Client: My target is ribose 5-phosphate isomerase B from Bacillota, with this sequence: MRKIGLGADHGGYELKEKIKKYLNEKGYELKDYGTFSKDSVDYPDFAKLVAEGVVNKEVDCGMIFCGTGIGISIAANKVKGIRCANLSDTYSAAKSVEHNNCNMIALGGRTVGEEIAYTIVDAYLSAKFEGGRHQKRVDKIMKIEEE

My starting binder is a nanobody: QVQLQESGGGLVQAGGSLRLSCAASGRTFSALSLGWYRQAPGKEREFVATINYWGKLNYADSVKGRFTISRDNAKNTVYLQMNSLKPEDTAVYYCAALVGVIIVSRPLRESDMDYWGQGTQVTVSS

Backbone model:
Amino acid sequence: MRKIGLGADHGGYELKEKIKKYLNEKGYELKDYGTFSKDSVDYPDFAKLVAEGVVNKEVDCGMIFCGTGIGISIAANKVKGIRCANLSDTYSAAKSVEHNNCNMIALGGRTVGEEIAYTIVDAYLSAKFEGGRHQKRVDKIMKIEEE
Amino acid sequence: QVQLQESGGGLVQAGGSLRLSCAASGRTFSALSLGWYRQAPGKEREFVATINYWGKLNYADSVKGRFTISRDNAKNTVYLQMNSLKPEDTAVYYCAALVGVIIVSRPLRESDMDYWGQGTQVTVSS
Repeated sequence: MRKIGLGADHGGYELKEKIKKYLNEKGYELKDYGTFSKDSVDYPDFAKLVAEGVVNKEVDCGMIFCGTGIGISIAANKVKGIRCANLSDTYSAAKSVEHNNCNMIALGGRTVGEEIAYTIVDAYLSAKFEGGRHQKRVDKIMKIEEE
Repeated sequence: QVQLQESGGGLVQAGGSLRLSCAASGRTFSALSLGWYRQAPGKEREFVATINYWGKLNYADSVKGRFTISRDNAKNTVYLQMNSLKPEDTAVYYCAALVGVIIVSRPLRESDMDYWGQGTQVTVSS
């Protein structure tokens, strides 16, 4: 059973709660790293909690949410080992796995409606990494953070 | 990542009391749900008590009314106050932690926990 970590700031809180319900109803094992209310918080804290959850294998992948998805994805990508895609469409969601082997995704609560978000998470979770030449490029990505 | 260190175990007479402590380090304590499990010789590890990060308590039926789990976020410590101890309470007691919240309708199980302490022996003599 695939275990999914969730995290959000206040701007992504409502979308995180909707995605949490949606995936729970589909039978996924979920870990919610917060936030747990609409009160103002700092998105890097939650990006870090989920990213470390992925790196430490507390979860198999992570999904994080803020207003646009941009800031929280930037913060997650600063954690060594993370490849986080900021997504707003299903084609990119599938490619983020097929080509980039992304272990995290970020969505914007103010920019992505819940129905589209459901399709994005479905596409991400259904996709399989293709390996081959894509593995070589992922290795180059990971080498950048070692410098 | 999270390190858990139990203390407070020992030998106590039946009917007595003991308080176990578990100090946590490495990560934000307030994001942890914490629990106590125990393993008697020749038996499987069993659930004793949990306290989630917002304070919800769960107890095994065998300890309800006798044991109290609590947490002190300022001291990064979870406690198990054990009163009215019985010889059947003799076991190694383990502290366990879960980062974040698992979305399940059931009580937290041993398999849900991310991190474990080394255990502390509690022996209740008659």

Which site are we looking at?

Consultant: A target strand, Leu30 to Asp32, with neighbouring helices and the loop residues Tyr33, Phe36 and Glu58. Every structure and outcome here comes from computation, not from measurement.

Client: Would you keep or drop a mutant with Val99 to His in the binder's CDR3, numbering sequentially along the chain?

Consultant: The starting design has no reliable pose, so Val99's contacts are unknown. Drop it; predicted binding suffers. The mutant cannot be placed reliably either, so no contact explains the loss.

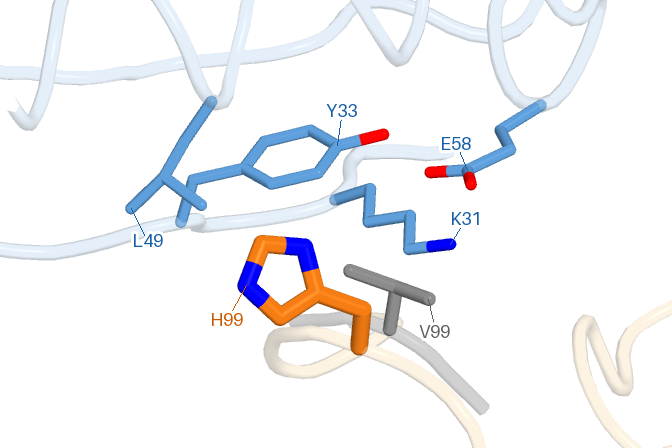
Binder Val99 to His, old side chain gray and new orange, with target Lys31, Tyr33, Leu49 and Glu58 in blue. Throughout, dashed lines are the polar contacts of just the one model drawn; a bond that most other predictions lack is treated as absent in the text.

Client: Does Leu98 to Tyr with Val99 to Ser leave affinity intact?

Consultant: Neither CDR3 residue has known contacts in the starting design. No, predicted affinity drops, so the starting design stays. The pose remains uncertain, and I cannot separate the two mutations.

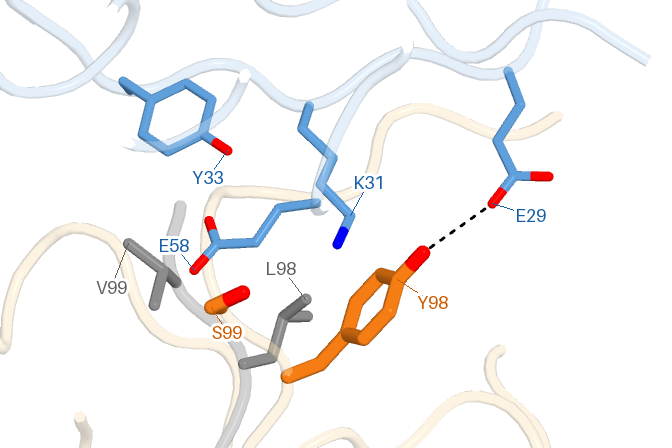
Binder Leu98 to Tyr and Val99 to Ser, with target Glu29, Lys31, Tyr33 and Glu58.

Client: Could Ile103 to Val give a tighter hold?

Consultant: Ile103 lies further along CDR3, its partners also unknown. Yes, the modelled hold is tighter, making this the best design so far. A credible pose appears, with Val103 resting against target Lys20 and Leu30 and forming a backbone-to-backbone hydrogen bond with Leu30. Valine is one carbon smaller, which may let the backbones approach and pair.

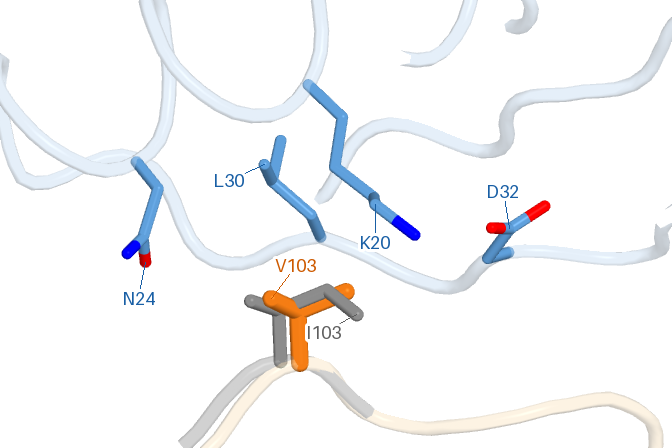
Binder Ile103 to Val, with target Lys20, Asn24, Leu30 and Asp32.

Client: On that design, would Arg27 to Gln with Tyr53 to Asn help or hurt?

Consultant: Arg27, in CDR1, forms salt bridges with target Glu52 and Glu58, lies against Glu52, and hydrogen-bonds to the backbone of Leu49. Tyr53, in CDR2, leans on target Phe36. The pair is predicted to hurt badly, and the pose becomes uncertain. Losing the positive charge, the aromatic ring or both could be responsible.

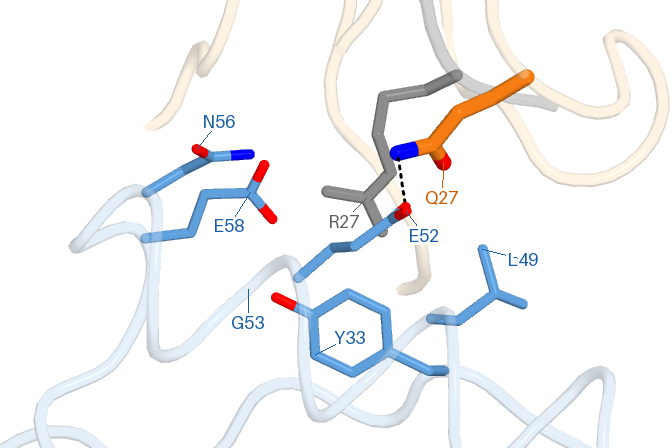
Binder Arg27 to Gln, with target Leu49, Glu52 and Glu58.

Client: Can I order Val99 to Leu without worrying about losing binding?

Consultant: In the best design so far, Val99 nestles against target Tyr33 and Glu58, and its backbone hydrogen-bonds to Lys31. No, expect binding to drop sharply. The mutant has no dependable placement. Leucine reaches further and branches later than valine, so it may fit poorly this close to the strand.

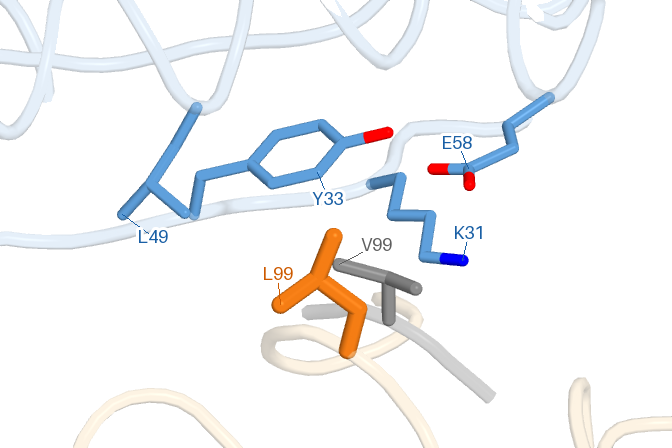
Binder Val99 to Leu, with target Lys31, Tyr33, Leu49 and Glu58.

Client: Would you keep Trp54 to Phe or drop it?

Consultant: Trp54, in CDR2, makes no consistent contact with the target. Keep it; predicted binding improves greatly, and Phe54 joins Val103 in the best design so far. The new ring settles against target Phe36, and the backbone of binder Gln1, in the framework, gains a hydrogen bond to target Asn56. The smaller ring probably fits beside Phe36 where the bulky indole cannot.

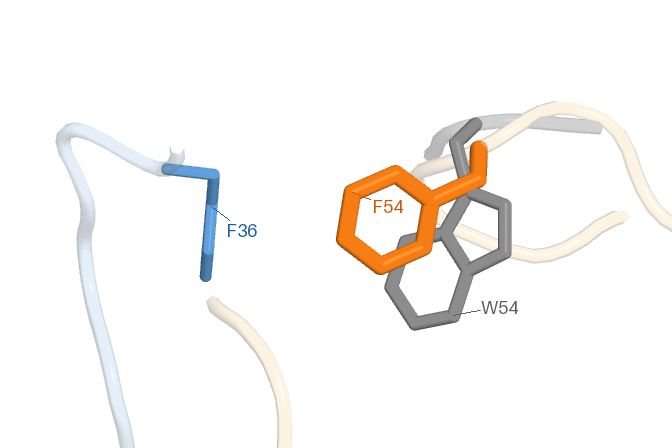
Binder Trp54 to Phe, with target Phe36.

Client: Does Val101 to Thr leave affinity intact?

Consultant: Val101, in CDR3, pairs its backbone with that of target Asp32 and touches Phe36. No, computed affinity falls steeply. Threonine keeps both contacts, and binder Leu98 now meets target Lys31, but hydrogen bonds disappear from binder Gln1, Val99 and Val103 to target Asn56, Lys31 and Leu30, respectively. Threonine has nearly valine's shape, so the likely trouble is a polar hydroxyl beside a nonpolar ring, which may unsettle the loop.

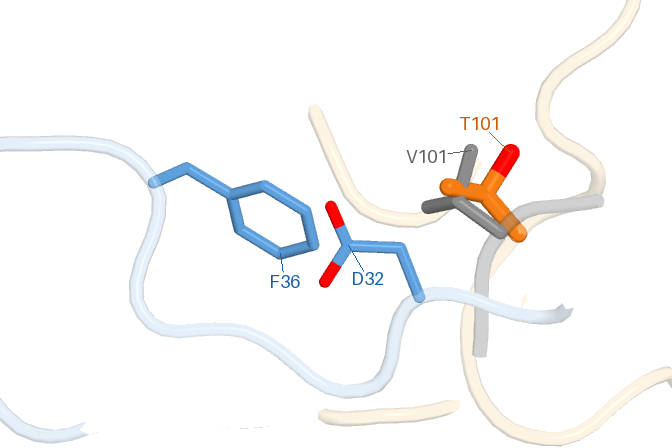
Binder Val101 to Thr, with target Asp32 and Phe36.

Client: Could Arg27 to Phe tighten the hold?

Consultant: Arg27 still bridges target Glu52 and Glu58 and bonds to the Leu49 backbone. No, the predicted hold is far looser, with no trustworthy pose. A phenyl ring offers neither charge nor hydrogen bond donors, which this acidic patch appears to need.

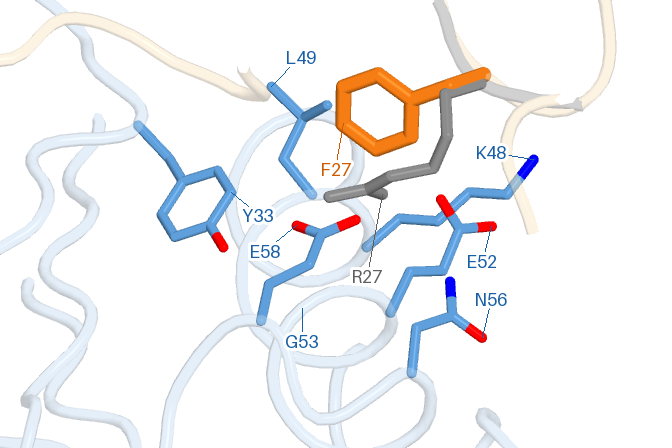
Binder Arg27 to Phe, overlaid on the earlier design's pose, with target Leu49, Glu52 and Glu58.

Client: Would Tyr53 to Phe help or hurt the interaction?

Consultant: Tyr53 sits against target Phe36. Neither, really, according to the prediction, so the best design so far retains tyrosine. Phenylalanine makes the same contact, suggesting that the hydroxyl contributes little.

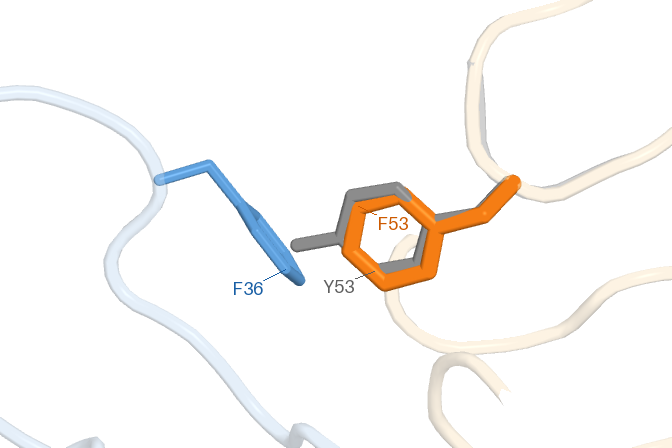
Binder Tyr53 to Phe, with target Phe36.

Client: Can I order Gly100 to Trp without risking binding?

Consultant: Gly100, in CDR3, only grazes target Lys31, Asp32 and Tyr33. No, binding is expected to drop heavily, and the mutant has no clear placement. Light contact need not mean spare room: glycine may let the loop run close to the strand, or adopt a backbone shape that tryptophan disfavors.

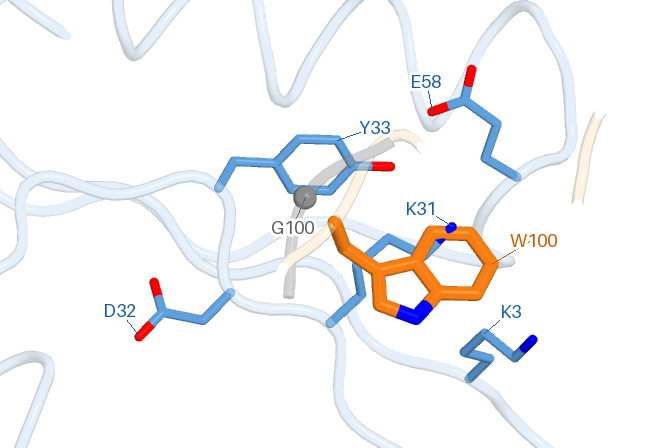
Binder Gly100 to Trp, overlaid on the earlier design's pose, with target Lys31, Asp32 and Tyr33.

Client: And Arg27 to Tyr, keep or drop?

Consultant: That replaces the arginine engaging target Glu52, Glu58 and the Leu49 backbone. Drop it; modelled binding suffers severely, and no convincing pose emerges. Tyrosine can donate a hydrogen bond yet fares poorly like phenylalanine, which points to arginine's charge and reach as the useful features.

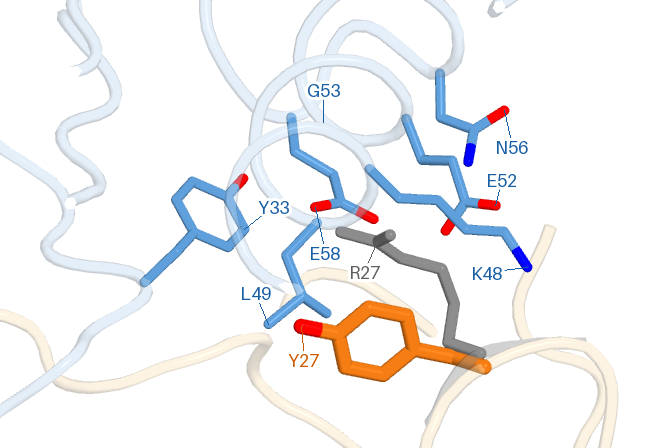
Binder Arg27 to Tyr, overlaid on the earlier design's pose, with target Leu49, Glu52 and Glu58.

Client: Does Ile102 to Leu with Asp114 to Glu leave affinity intact?

Consultant: Both are in CDR3. Ile102 brushes target Leu30 and Lys31, while Asp114 forms a salt bridge with target Lys31, close to the like charge of Glu58. Predicted affinity actually increases, so both mutations enter the best design so far.

Leu102 makes the same faint contacts. Glu114 keeps the salt bridge and the nearby like charge, but now also packs against target Glu58. Elsewhere, binder Ala31 gains contact with target Leu49. Glutamate's extra length may improve the fit, though neither mutation can take the credit alone.

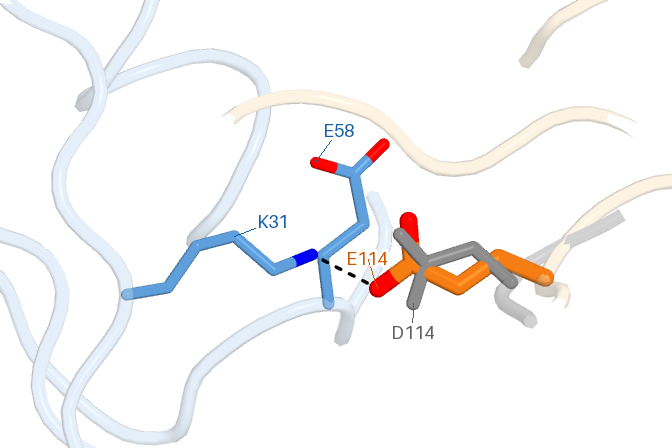
Binder Asp114 to Glu, with target Lys31 and Glu58.

Client: Could Glu114 to Tyr give that design a tighter hold?

Consultant: Glu114 pairs with target Lys31 while lying against negatively charged Glu58. No, the computed hold is much looser, and the pose is no longer reliable. Losing the salt bridge probably outweighs any relief from repulsion, and the ring may also be too bulky.

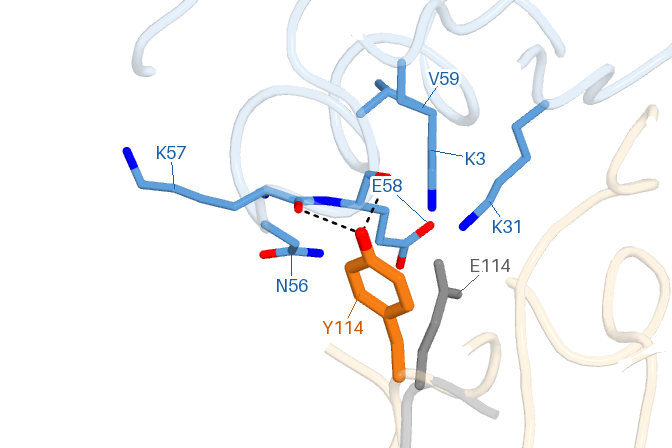
Binder Glu114 to Tyr, with target Lys31, Asn56 and Glu58.

Client: Would Ala31 to Gly in the binder help or hurt?

Consultant: Ala31, in CDR1, touches target Leu49. It is predicted to hurt a great deal, leaving the binder's position unresolved. Glycine removes a small hydrophobic contact and makes the backbone more flexible, and either could matter.

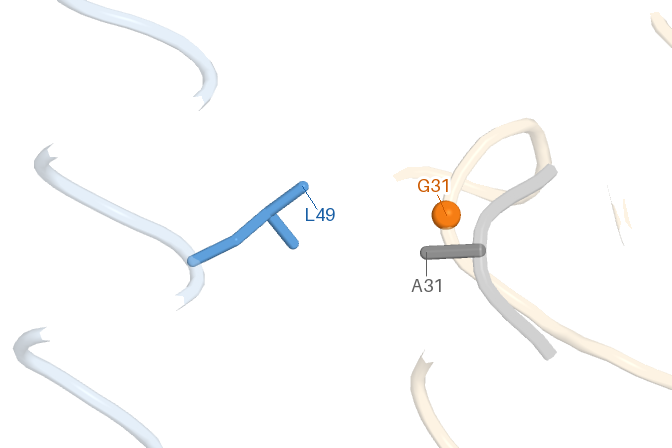
Binder Ala31 to Gly, with target Leu49.

Client: Can I order Val103 to Leu without worrying about binding?

Consultant: Val103 contacts target Lys20 and Leu30 and pairs with the Leu30 backbone. No, predicted binding drops a long way. Leucine keeps those contacts and even reaches target Asn24, while binder Gln1 loses its hydrogen bond to target Asn56. The local contacts do not explain so large a loss. Since isoleucine also trails valine, extra bulk here may shift how the whole binder sits.

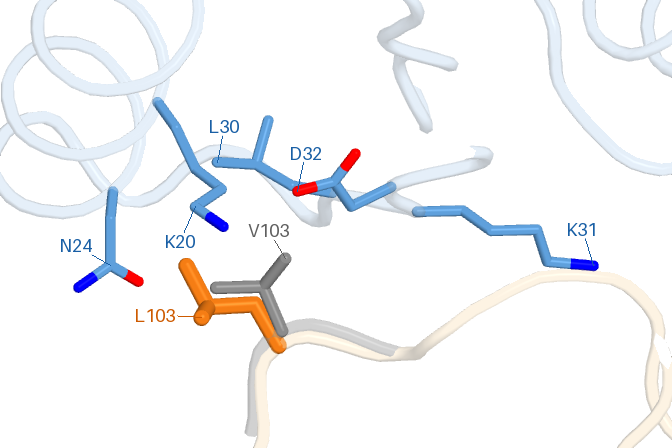
Binder Val103 to Leu, with target Lys20, Asn24 and Leu30.

Client: Would you keep or drop Val99 to Trp with Tyr115 to Gln?

Consultant: Val99 bonds through its backbone to target Lys31 and touches Tyr33 and Glu58. Tyr115, also in CDR3, lies against that same glutamate and hydrogen-bonds to it. Drop the mutant; computed binding suffers greatly, with no settled pose. Crowding at binder position 99 is plausible, as is the loss of the tyrosine's contacts, but their shares are unknown.

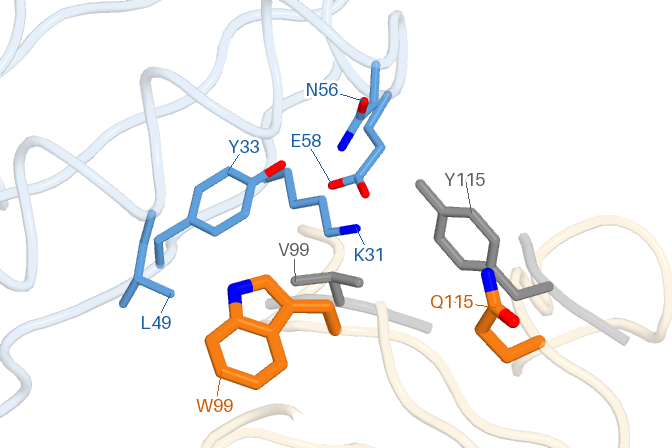
Binder Val99 to Trp and Tyr115 to Gln, with target Lys31, Tyr33 and Glu58.

Client: With Phe54, Leu102 and Glu114 now in the binder, does Val99 to Leu leave affinity intact?

Consultant: Val99 has the same target partners as before: Lys31, Tyr33 and Glu58. No, predicted affinity again drops sharply, and the pose is uncertain. Seeing this in both backgrounds strengthens the inference that the position needs valine's compact shape.

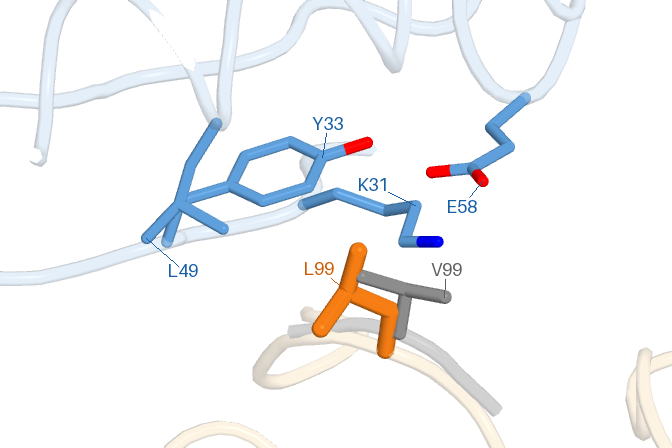
Binder Val99 to Leu, with target Lys31, Tyr33, Leu49 and Glu58.

Client: Which design comes out best overall?

Consultant: The one combining Trp54 to Phe, Ile102 to Leu, Ile103 to Val and Asp114 to Glu. It ranks far above the start and has a confidently predicted interface, although whether it really binds is unknown. Its sequence is: QVQLQESGGGLVQAGGSLRLSCAASGRTFSALSLGWYRQAPGKEREFVATINYFGKLNYADSVKGRFTISRDNAKNTVYLQMNSLKPEDTAVYYCAALVGVLVVSRPLRESDMEYWGQGTQVTVSS

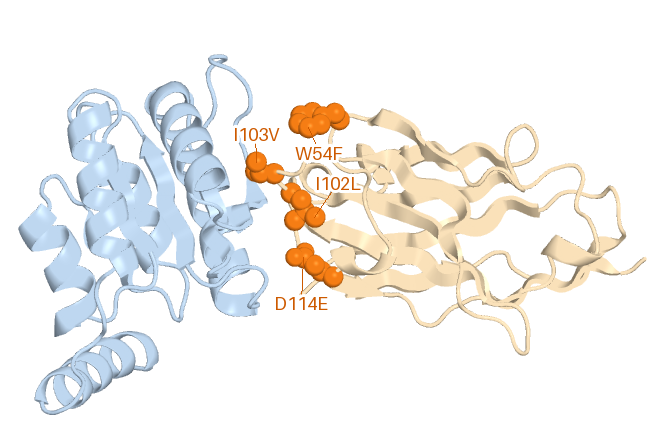
The whole final complex, target pale blue and binder pale orange, with side chains that differ from the start as orange spheres.

Client: So what does this target want from a binder?

Consultant: The predictions favor a CDR3 running along the target strand, with backbone hydrogen bonds from binder Val99, Val101 and Val103 to target Lys31, Asp32 and Leu30, respectively. Compact, nonpolar valine is preferred at each, with glycine at 100.

Around that strand, they favor aromatic rings at binder positions 53 and 54 against target Phe36: tyrosine or phenylalanine at 53, and phenylalanine at 54. They also favor complementary charges, with binder Arg27 facing target Glu52 and Glu58, and an acidic residue at binder 114 facing target Lys31. Binder Ala31 supplies a small contact with target Leu49 that appears important. Binder Tyr115 and Gln1 add hydrogen bonds to target Glu58 and Asn56, though no mutant isolates their worth.

In the binder, the predictions argue against larger side chains at 99, 100 or 103, tryptophan at 54, a polar group at 101, glycine at 31, and uncharged rings in place of the charges at 27 and 114.